# Minibinder mutations against a Pedobacter YdhG-like protein

The target is a YdhG-like domain-containing protein from Pedobacter.

Target sequence: MTIMHMKKEETGSGTVAEYIKAQDPAAAQSLQETREQILAAVPGATELISYQIPTIKYREAPLLAYAAYPKHCSLYTMSKAVMERYSDELSGYKKTATAVHFGAGTTLPATLLLKIIADRMAETDFMLQQREAKKMARRMAAKKGRS

Starting binder: QTAKERRDEAIAAEMAAEIKDLLENGLDEDAIQYLYDLLEDGGLEPNYRRRIKRGLDYLKRLVDEQKAAAAQ

Modelled complex:
């Protein structure tokens, strides 16, 4: 009885759901709400466990990650610039260079989270554009070297 | 080979793939800082945490060397 073994790896959402379900109830609620807000706002979002925590990808690149810990939940913005840009709105939160902490049973304000998501997508779009330009330049240089 | 050894090898392989992807696809200071921040939250399995830190120290050295070479 192993016919449907493949579904977990194909979606990634099942392992994220299992991570969230394993948390204390208040933290699970916080992460599930955060997860739903991100998935609703990010076109083509996929999710997986990466570095042992739920990670959202946008256009195949890591966009955000989130996790629960014994004394807080974290949203990892993966961007010092985003943390600096919203420092006033984040002033009531404990934070690191790229992450913000929030209490189990709470979430970040929805409008702040949407701003963070939008900026992270714009940064990701720019990074992917730069990466593609580098690939094209290398291809062009290789062709010239052959001729 | 014991069950513990298989788990340790799977963890190392997963990490090696994640770190290789970062190195090949645009390693930058924000990616490194994200992983250091994740270490500071302290919820990672101890063996995994130790291996992440070792990989991060290696990646940071590579970024520093690339900066030094570019400055010449």
């Amino acid at each position: 009885m192993t016919i449907m073994h493949m579904k977990k790896e194909e979606t990634g959402s099942g392992t994220v759901a299992e991570y969230i379900k394993a948390q204390d109830p208040a933290a699970a609620q916080s992460l599930q709400e955060t997860r739903e807000q991100i998935l609703a706002a990010v076109p083509g979002a996929t999710e997986l466990i990466s570095y042992q925590i739920p990670t959202i990808k946008y256009r195949e690149a890591p966009l955000l990650a989130y996790a629960a810990y014994p004394k807080h939940c974290s949203l990892y913005t993966m961007s010092k610039a985003v943390m600096e840009r919203y420092s006033d709105e984040l002033s009531g939160y404990k934070k690191t260079a790229t992450a913000v902490h929030f209490g189990a049973g709470t979430t970040l304000p929805a409008t702040l989270l949407l701003k963070i998501i939008a900026d992270r997508m714009a940064e990701t779009d720019f990074m992917l554009q730069q990466r593609e330009a580098k690939k094209m330049a290398r291809r062009m240089a290789a062709k010239k070297g052959r001729s | 080979q014991t069950a513990k050894e298989r788990r340790d090898e799977a963890i190392a392989a997963e990490m090696a793939a994640e770190i290789k992807d970062l190195l090949e696809n645009g390693l930058d200071e924000d990616a490194i800082q994200y992983l250091y921040d994740l270490l500071e939250d302290g919820g990672l399995e101890p063996n995994y945490r130790r291996r992440i830190k070792r990989g991060l120290d290696y990646l940071k050295r590579l970024v520093d060397e690339q900066k030094a070479a570019a400055a010449q």

All structures and binding changes described here are computational predictions, not experimental observations.

## E to F at position 29, Y to M at position 34, L to A at position 44

In the binder's second helix, E29 forms a salt bridge with target K80, and Y34 rests against target A65, Y76 and M78. Loop residue L44 grazes target Y51 and Q52. This variant is expected to be a weaker binder, so the starting design remains the baseline. The pose shifts: F29 has no stable contact, M34 loses target A65, and A44 meets target Q52. The lost charge pair or aromatic ring may be responsible.

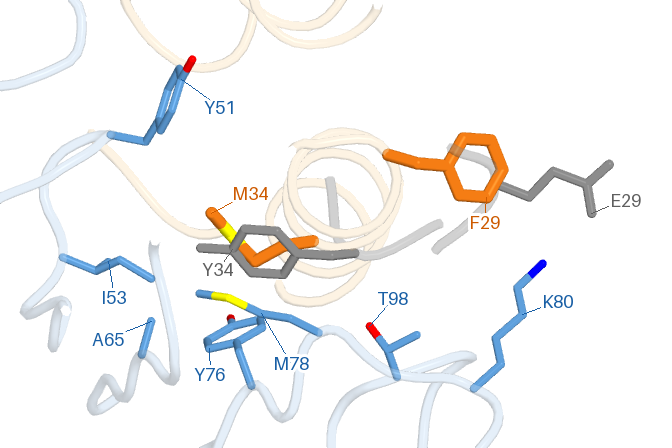
Y to M at 34 and E to F at 29 near target Y76, M78 and K80, with old side chains gray, new ones orange and target residues blue. Dashes in these pictures mark polar contacts in a single prediction; the text follows the consensus of the predictions, so the two can differ.

## N to S at position 25

N25, in the first helix, hydrogen-bonds to target R131 through its backbone. Predicted binding is essentially unchanged, and the baseline stays. S25 and binder L22 and L27 now touch target P62, perhaps offsetting the lost bond.

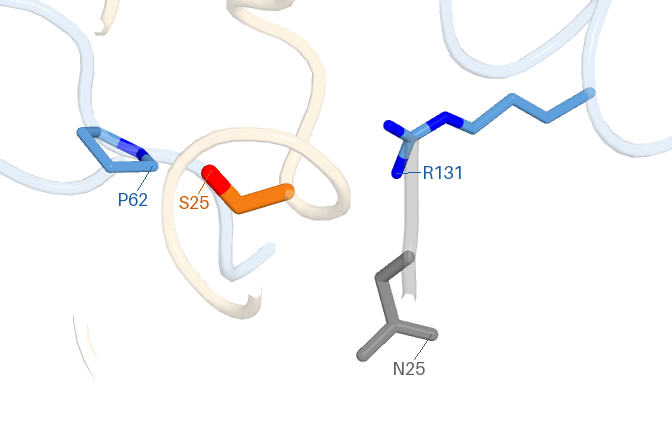
N to S at 25 with target P62 and R131, the old binder overlaid on the new pose.

## E to Q at position 14, D to N at position 30, D to S at position 37

First-helix E14 has no stable contact. In the second helix, D30 touches target S79 and pairs with target K80, while D37 hydrogen-bonds to target T96, T98 and the A97 backbone. Together the mutations are predicted to improve binding, and this variant becomes the baseline.

Q14 brushes target I49, and N30 lies against target M78 and S79 while bonding to the K80 backbone. S37 keeps bonds to both target threonines and touches target Y76. Neutral polar groups may be cheaper to bury than carboxylates, although no single mutation can be credited.

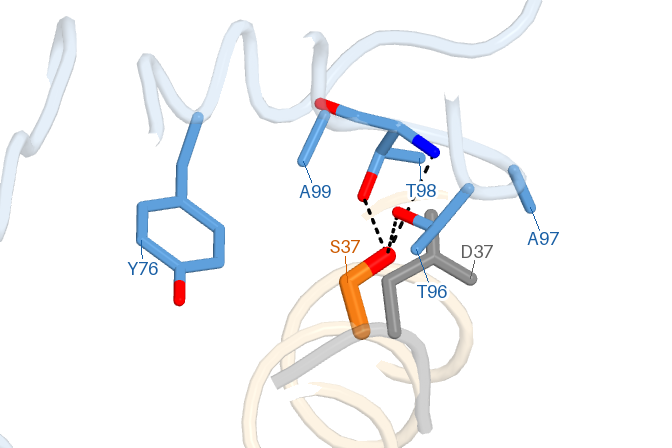
D to S at 37 beside target Y76, T96 and T98.

## S to Y at position 37

Binder S37 sits against target Y76 and bonds to target T96 and T98. Tyrosine is predicted to impair binding severely and is not kept. No reliable pose emerges, probably because the ring overfills a site that accommodates serine or aspartate.

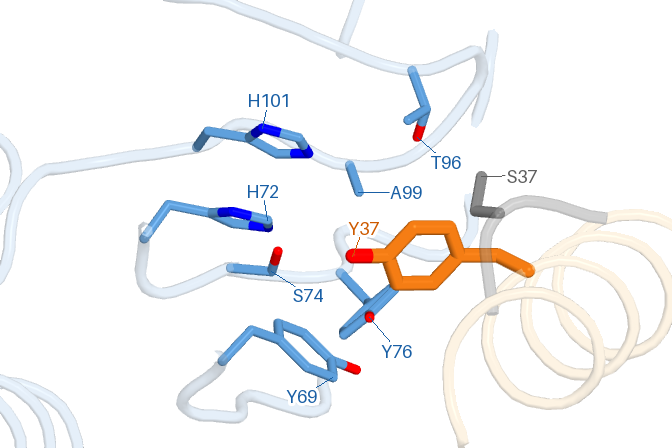
S to Y at 37 near target Y76, T96 and H101, overlaid on the earlier design's pose.

## E to H at position 18

First-helix E18 touches target S50 and hydrogen-bonds with target Y51. A much weaker binder is expected, and the baseline stands. H18 finds no lasting partner, and binder D21 loses its salt bridge to target K57. Histidine may be unable to reproduce glutamate's bonding geometry.

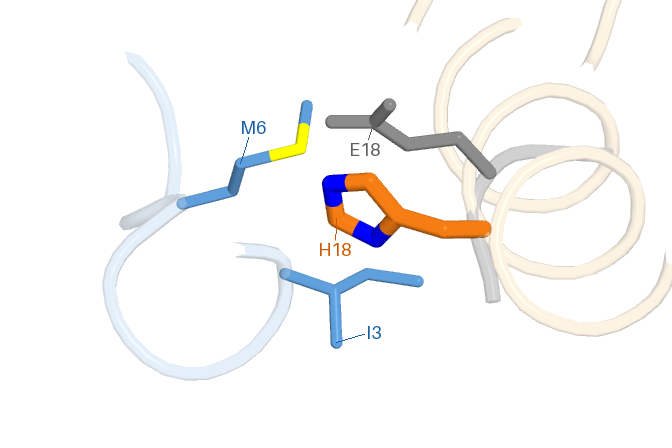
E to H at 18 with target I3 and M6, the old binder overlaid on the new pose.

## D to Y at position 21, E to D at position 24, E to N at position 45

In the first helix, D21 pairs with target K57 and the E24 backbone bonds to target R131. Loop residue E45 contacts target Q52. The combination is predicted to impair binding greatly and is dropped. Y21 hydrogen-bonds to target K57 and the E60 backbone, D24 keeps its bond, and N45 disengages. Losing the salt bridge or the loop contact could explain the result.

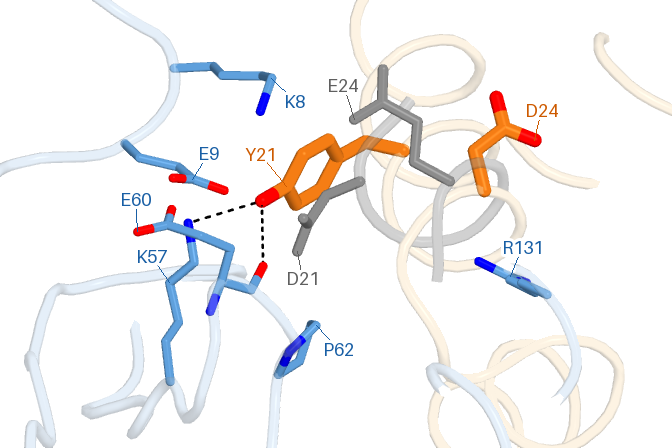
D to Y at 21 and E to D at 24 near target K57, E60 and R131.

## E to D at position 40

Second-helix E40 only grazes target T96. This variant is expected to be a much stronger binder and becomes the baseline.

D40 also just grazes target T96, so local contacts do not explain the gain. The pose shifts, however: in the first helix, R7 and I11 reach target Q52 and Q14 bonds to target S50, while E18 releases target S50 and Y51. The benefit may come from this reseating.

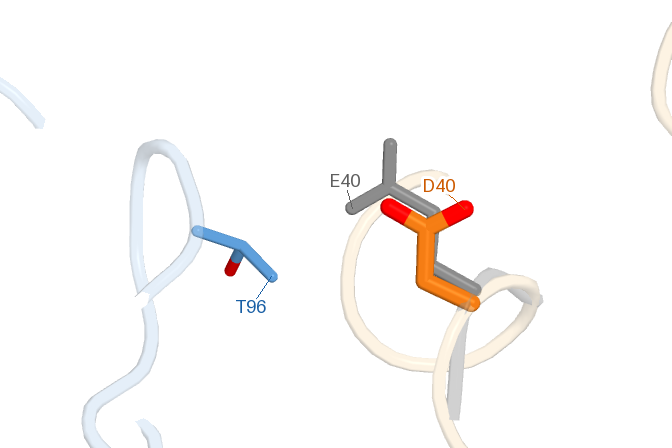
E to D at 40 beside target T96.

## L to M at position 38

Second-helix L38 nestles against target Y51 and Y76. Little change in binding is predicted, and leucine stays. M38 retains both contacts and adds target I53, suggesting that a flexible nonpolar chain fills this space comparably.

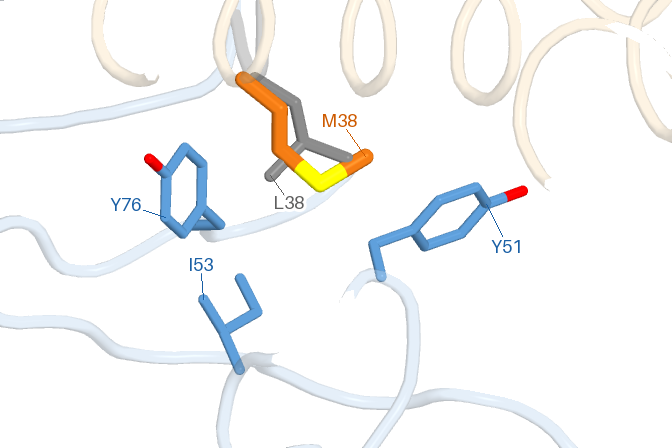
L to M at 38 among target Y51, I53 and Y76.

## I to H at position 11, M to S at position 15, L to M at position 35

First-helix I11 touches target Q52, while M15 and second-helix L35 lean on target Y51. The variant is expected to be a far weaker binder and is set aside. M35 keeps its contact, but H11 and S15 disengage, the pose moves, and binder Q14 loses its hydrogen bonds. The two polar replacements plausibly remove nonpolar support for the first helix.

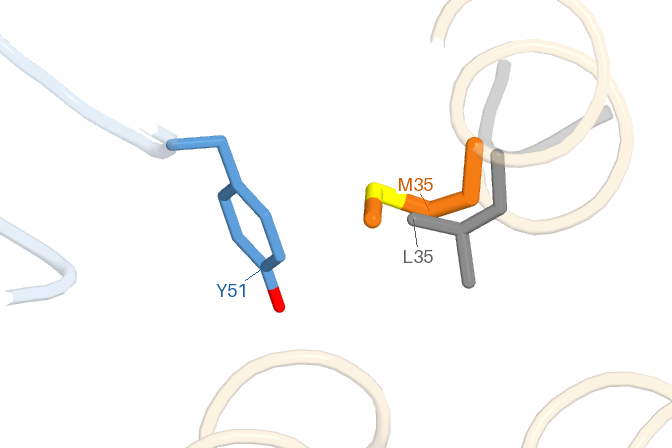
L to M at 35 beside target Y51.

## Q to E at position 14

Binder Q14 now bonds to target S50 and the Y51 backbone. Restoring glutamate is predicted to impair binding sharply, so glutamine stays. E14 makes no stable contact, and binder R7 leaves target Q52 as the pose shifts. An amide can donate hydrogen bonds whereas a carboxylate cannot, which may matter here.

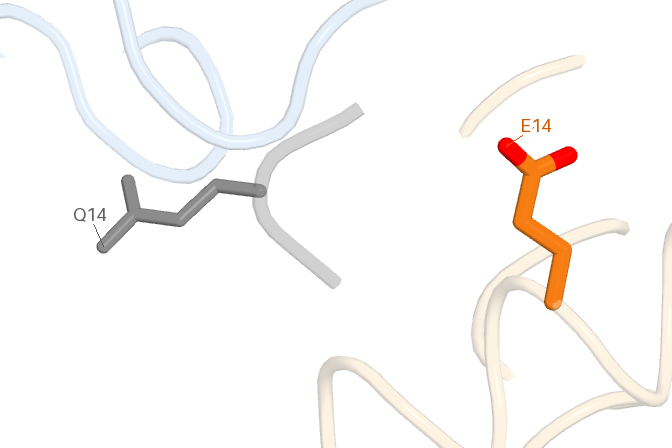
Q to E at 14, the old binder overlaid on the new pose, with no target residue near enough to draw.

## Q to L at position 33

Second-helix Q33 touches target K80 and A97, and its backbone bonds to target T98. Binding is expected to be about the same, and the baseline is retained. L33 keeps the first two contacts without the bond, so the amide appears dispensable.

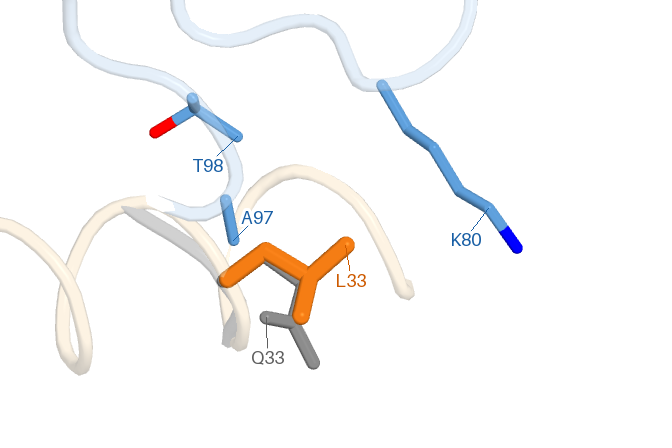
Q to L at 33 near target K80, A97 and T98.

## L to Y at position 38

Binder L38 bridges target Y51 and Y76. Tyrosine is expected to make a much weaker binder and is not adopted. Y38 gains target I53 and a bond to the Y51 backbone but loses target Y76. A rigid ring probably fits worse than leucine or methionine.

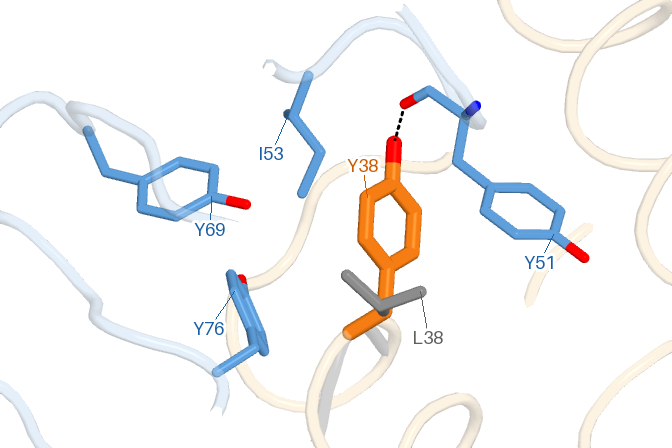
L to Y at 38 among target Y51, I53 and Y76.

## L to R at position 38

The same leucine, between the two target tyrosines, becomes arginine. A large impairment of binding is predicted, leaving the baseline in place. R38 touches target Y51, I53 and Y76 and bonds to the Y51 backbone, while binder Q14 loses target S50. Burying a charge in this nonpolar patch likely outweighs the added contacts.

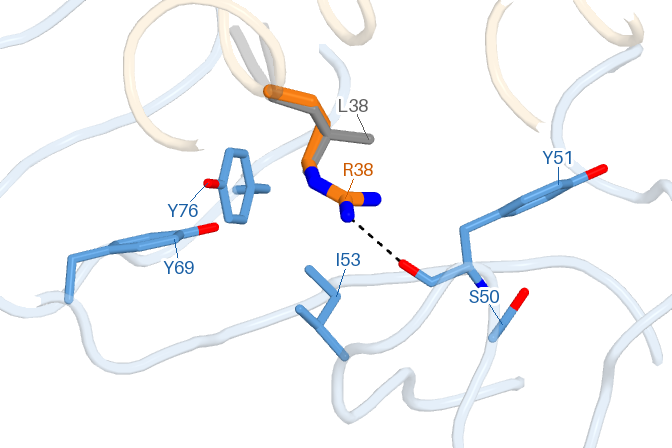
L to R at 38 near target S50, Y51, I53 and Y76.

## N to L at position 30, Q to E at position 33, L to T at position 35

Along the second helix, N30 touches target M78 and bonds to the K80 backbone, Q33 contacts target K80, A97 and T98, and L35 meets target Y51. These mutations are predicted to impair binding heavily and are discarded. The model finds no dependable pose. Leucine cannot supply N30's side-chain hydrogen bond and threonine offers less nonpolar surface, but the individual effects are unresolved.

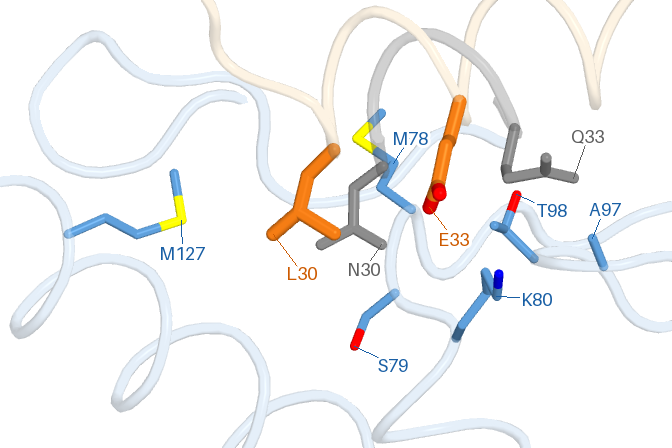
N to L at 30 and Q to E at 33 near target M78, K80 and A97.

## Y to A at position 34, L to E at position 38, D to E at position 41

Binder Y34 and L38 cover target Y51 and Y76, with Y34 also reaching target M78. Second-helix D41 hydrogen-bonds to target H72, S74, Y76 and H101. A far weaker binder is expected, and the baseline holds. The pose becomes uncertain. Removing a ring, charging a nonpolar site and lengthening the acid could each contribute.

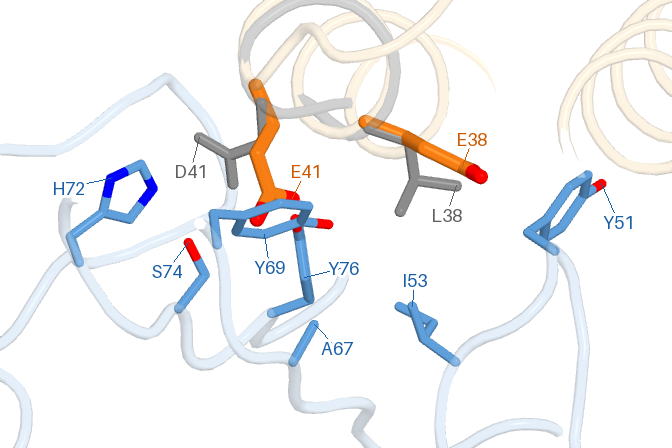
D to E at 41 and L to E at 38 near target Y51, H72 and Y76, overlaid on the earlier design's pose.

## A to N at position 10, Q to V at position 14, Y to L at position 34

First-helix A10 brushes target Q52, Q14 bonds to target S50 and Y51, and Y34 touches target Y51, Y76 and M78. The variant is predicted to impair binding strongly and is not carried forward. L34 keeps all three contacts, but in a shifted pose N10 and V14 merely graze target M4 and Q52, respectively, and binder E29 loses its salt bridge. Valine's inability to replace Q14's bonds is one plausible cause.

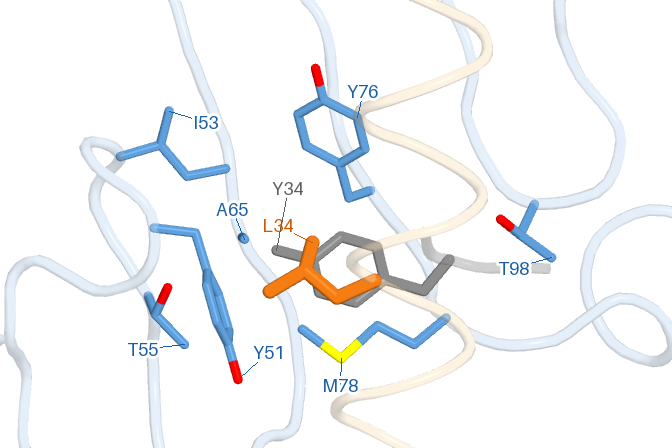
Y to L at 34 among target Y51, Y76 and M78.

## Final design and target preferences

The best design carries Q14, N30, S37 and D40. It has a confidently modelled interface and is expected to be a much stronger binder than the starting design.

Final binder: QTAKERRDEAIAAQMAAEIKDLLENGLDENAIQYLYSLLDDGGLEPNYRRRIKRGLDYLKRLVDEQKAAAAQ

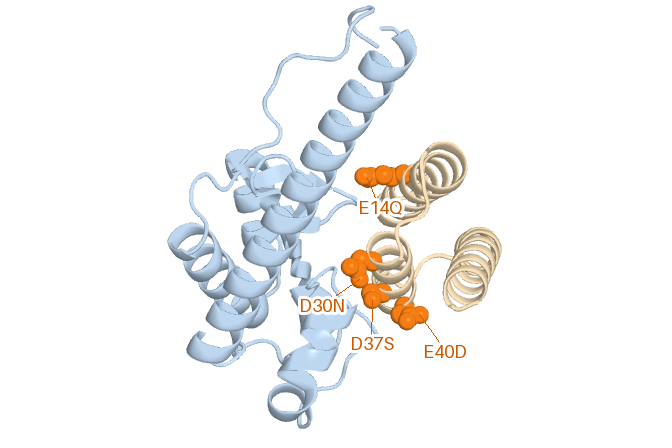
The final complex, with the target pale blue, the binder pale orange and side chains that differ from the start as orange spheres.

The predictions favor a nonpolar binder face against target Y51, Y76 and M78, with leucine or methionine at 38. Binder M15, Y34 and L35 complete this face and I11 meets target Q52, although these were changed only in combinations.

Around that face, the predictions favor glutamine at 14 for target S50 and Y51, a small polar residue at 37 for target T96 and T98, and aspartate over glutamate at 40. Less directly, they support keeping D41 in its hydrogen-bond network and E29 and N30 beside target K80. Position 33 tolerates leucine. They argue against glutamate at 14, tyrosine at 37, and tyrosine or arginine at 38, even where a larger side chain adds a hydrogen bond.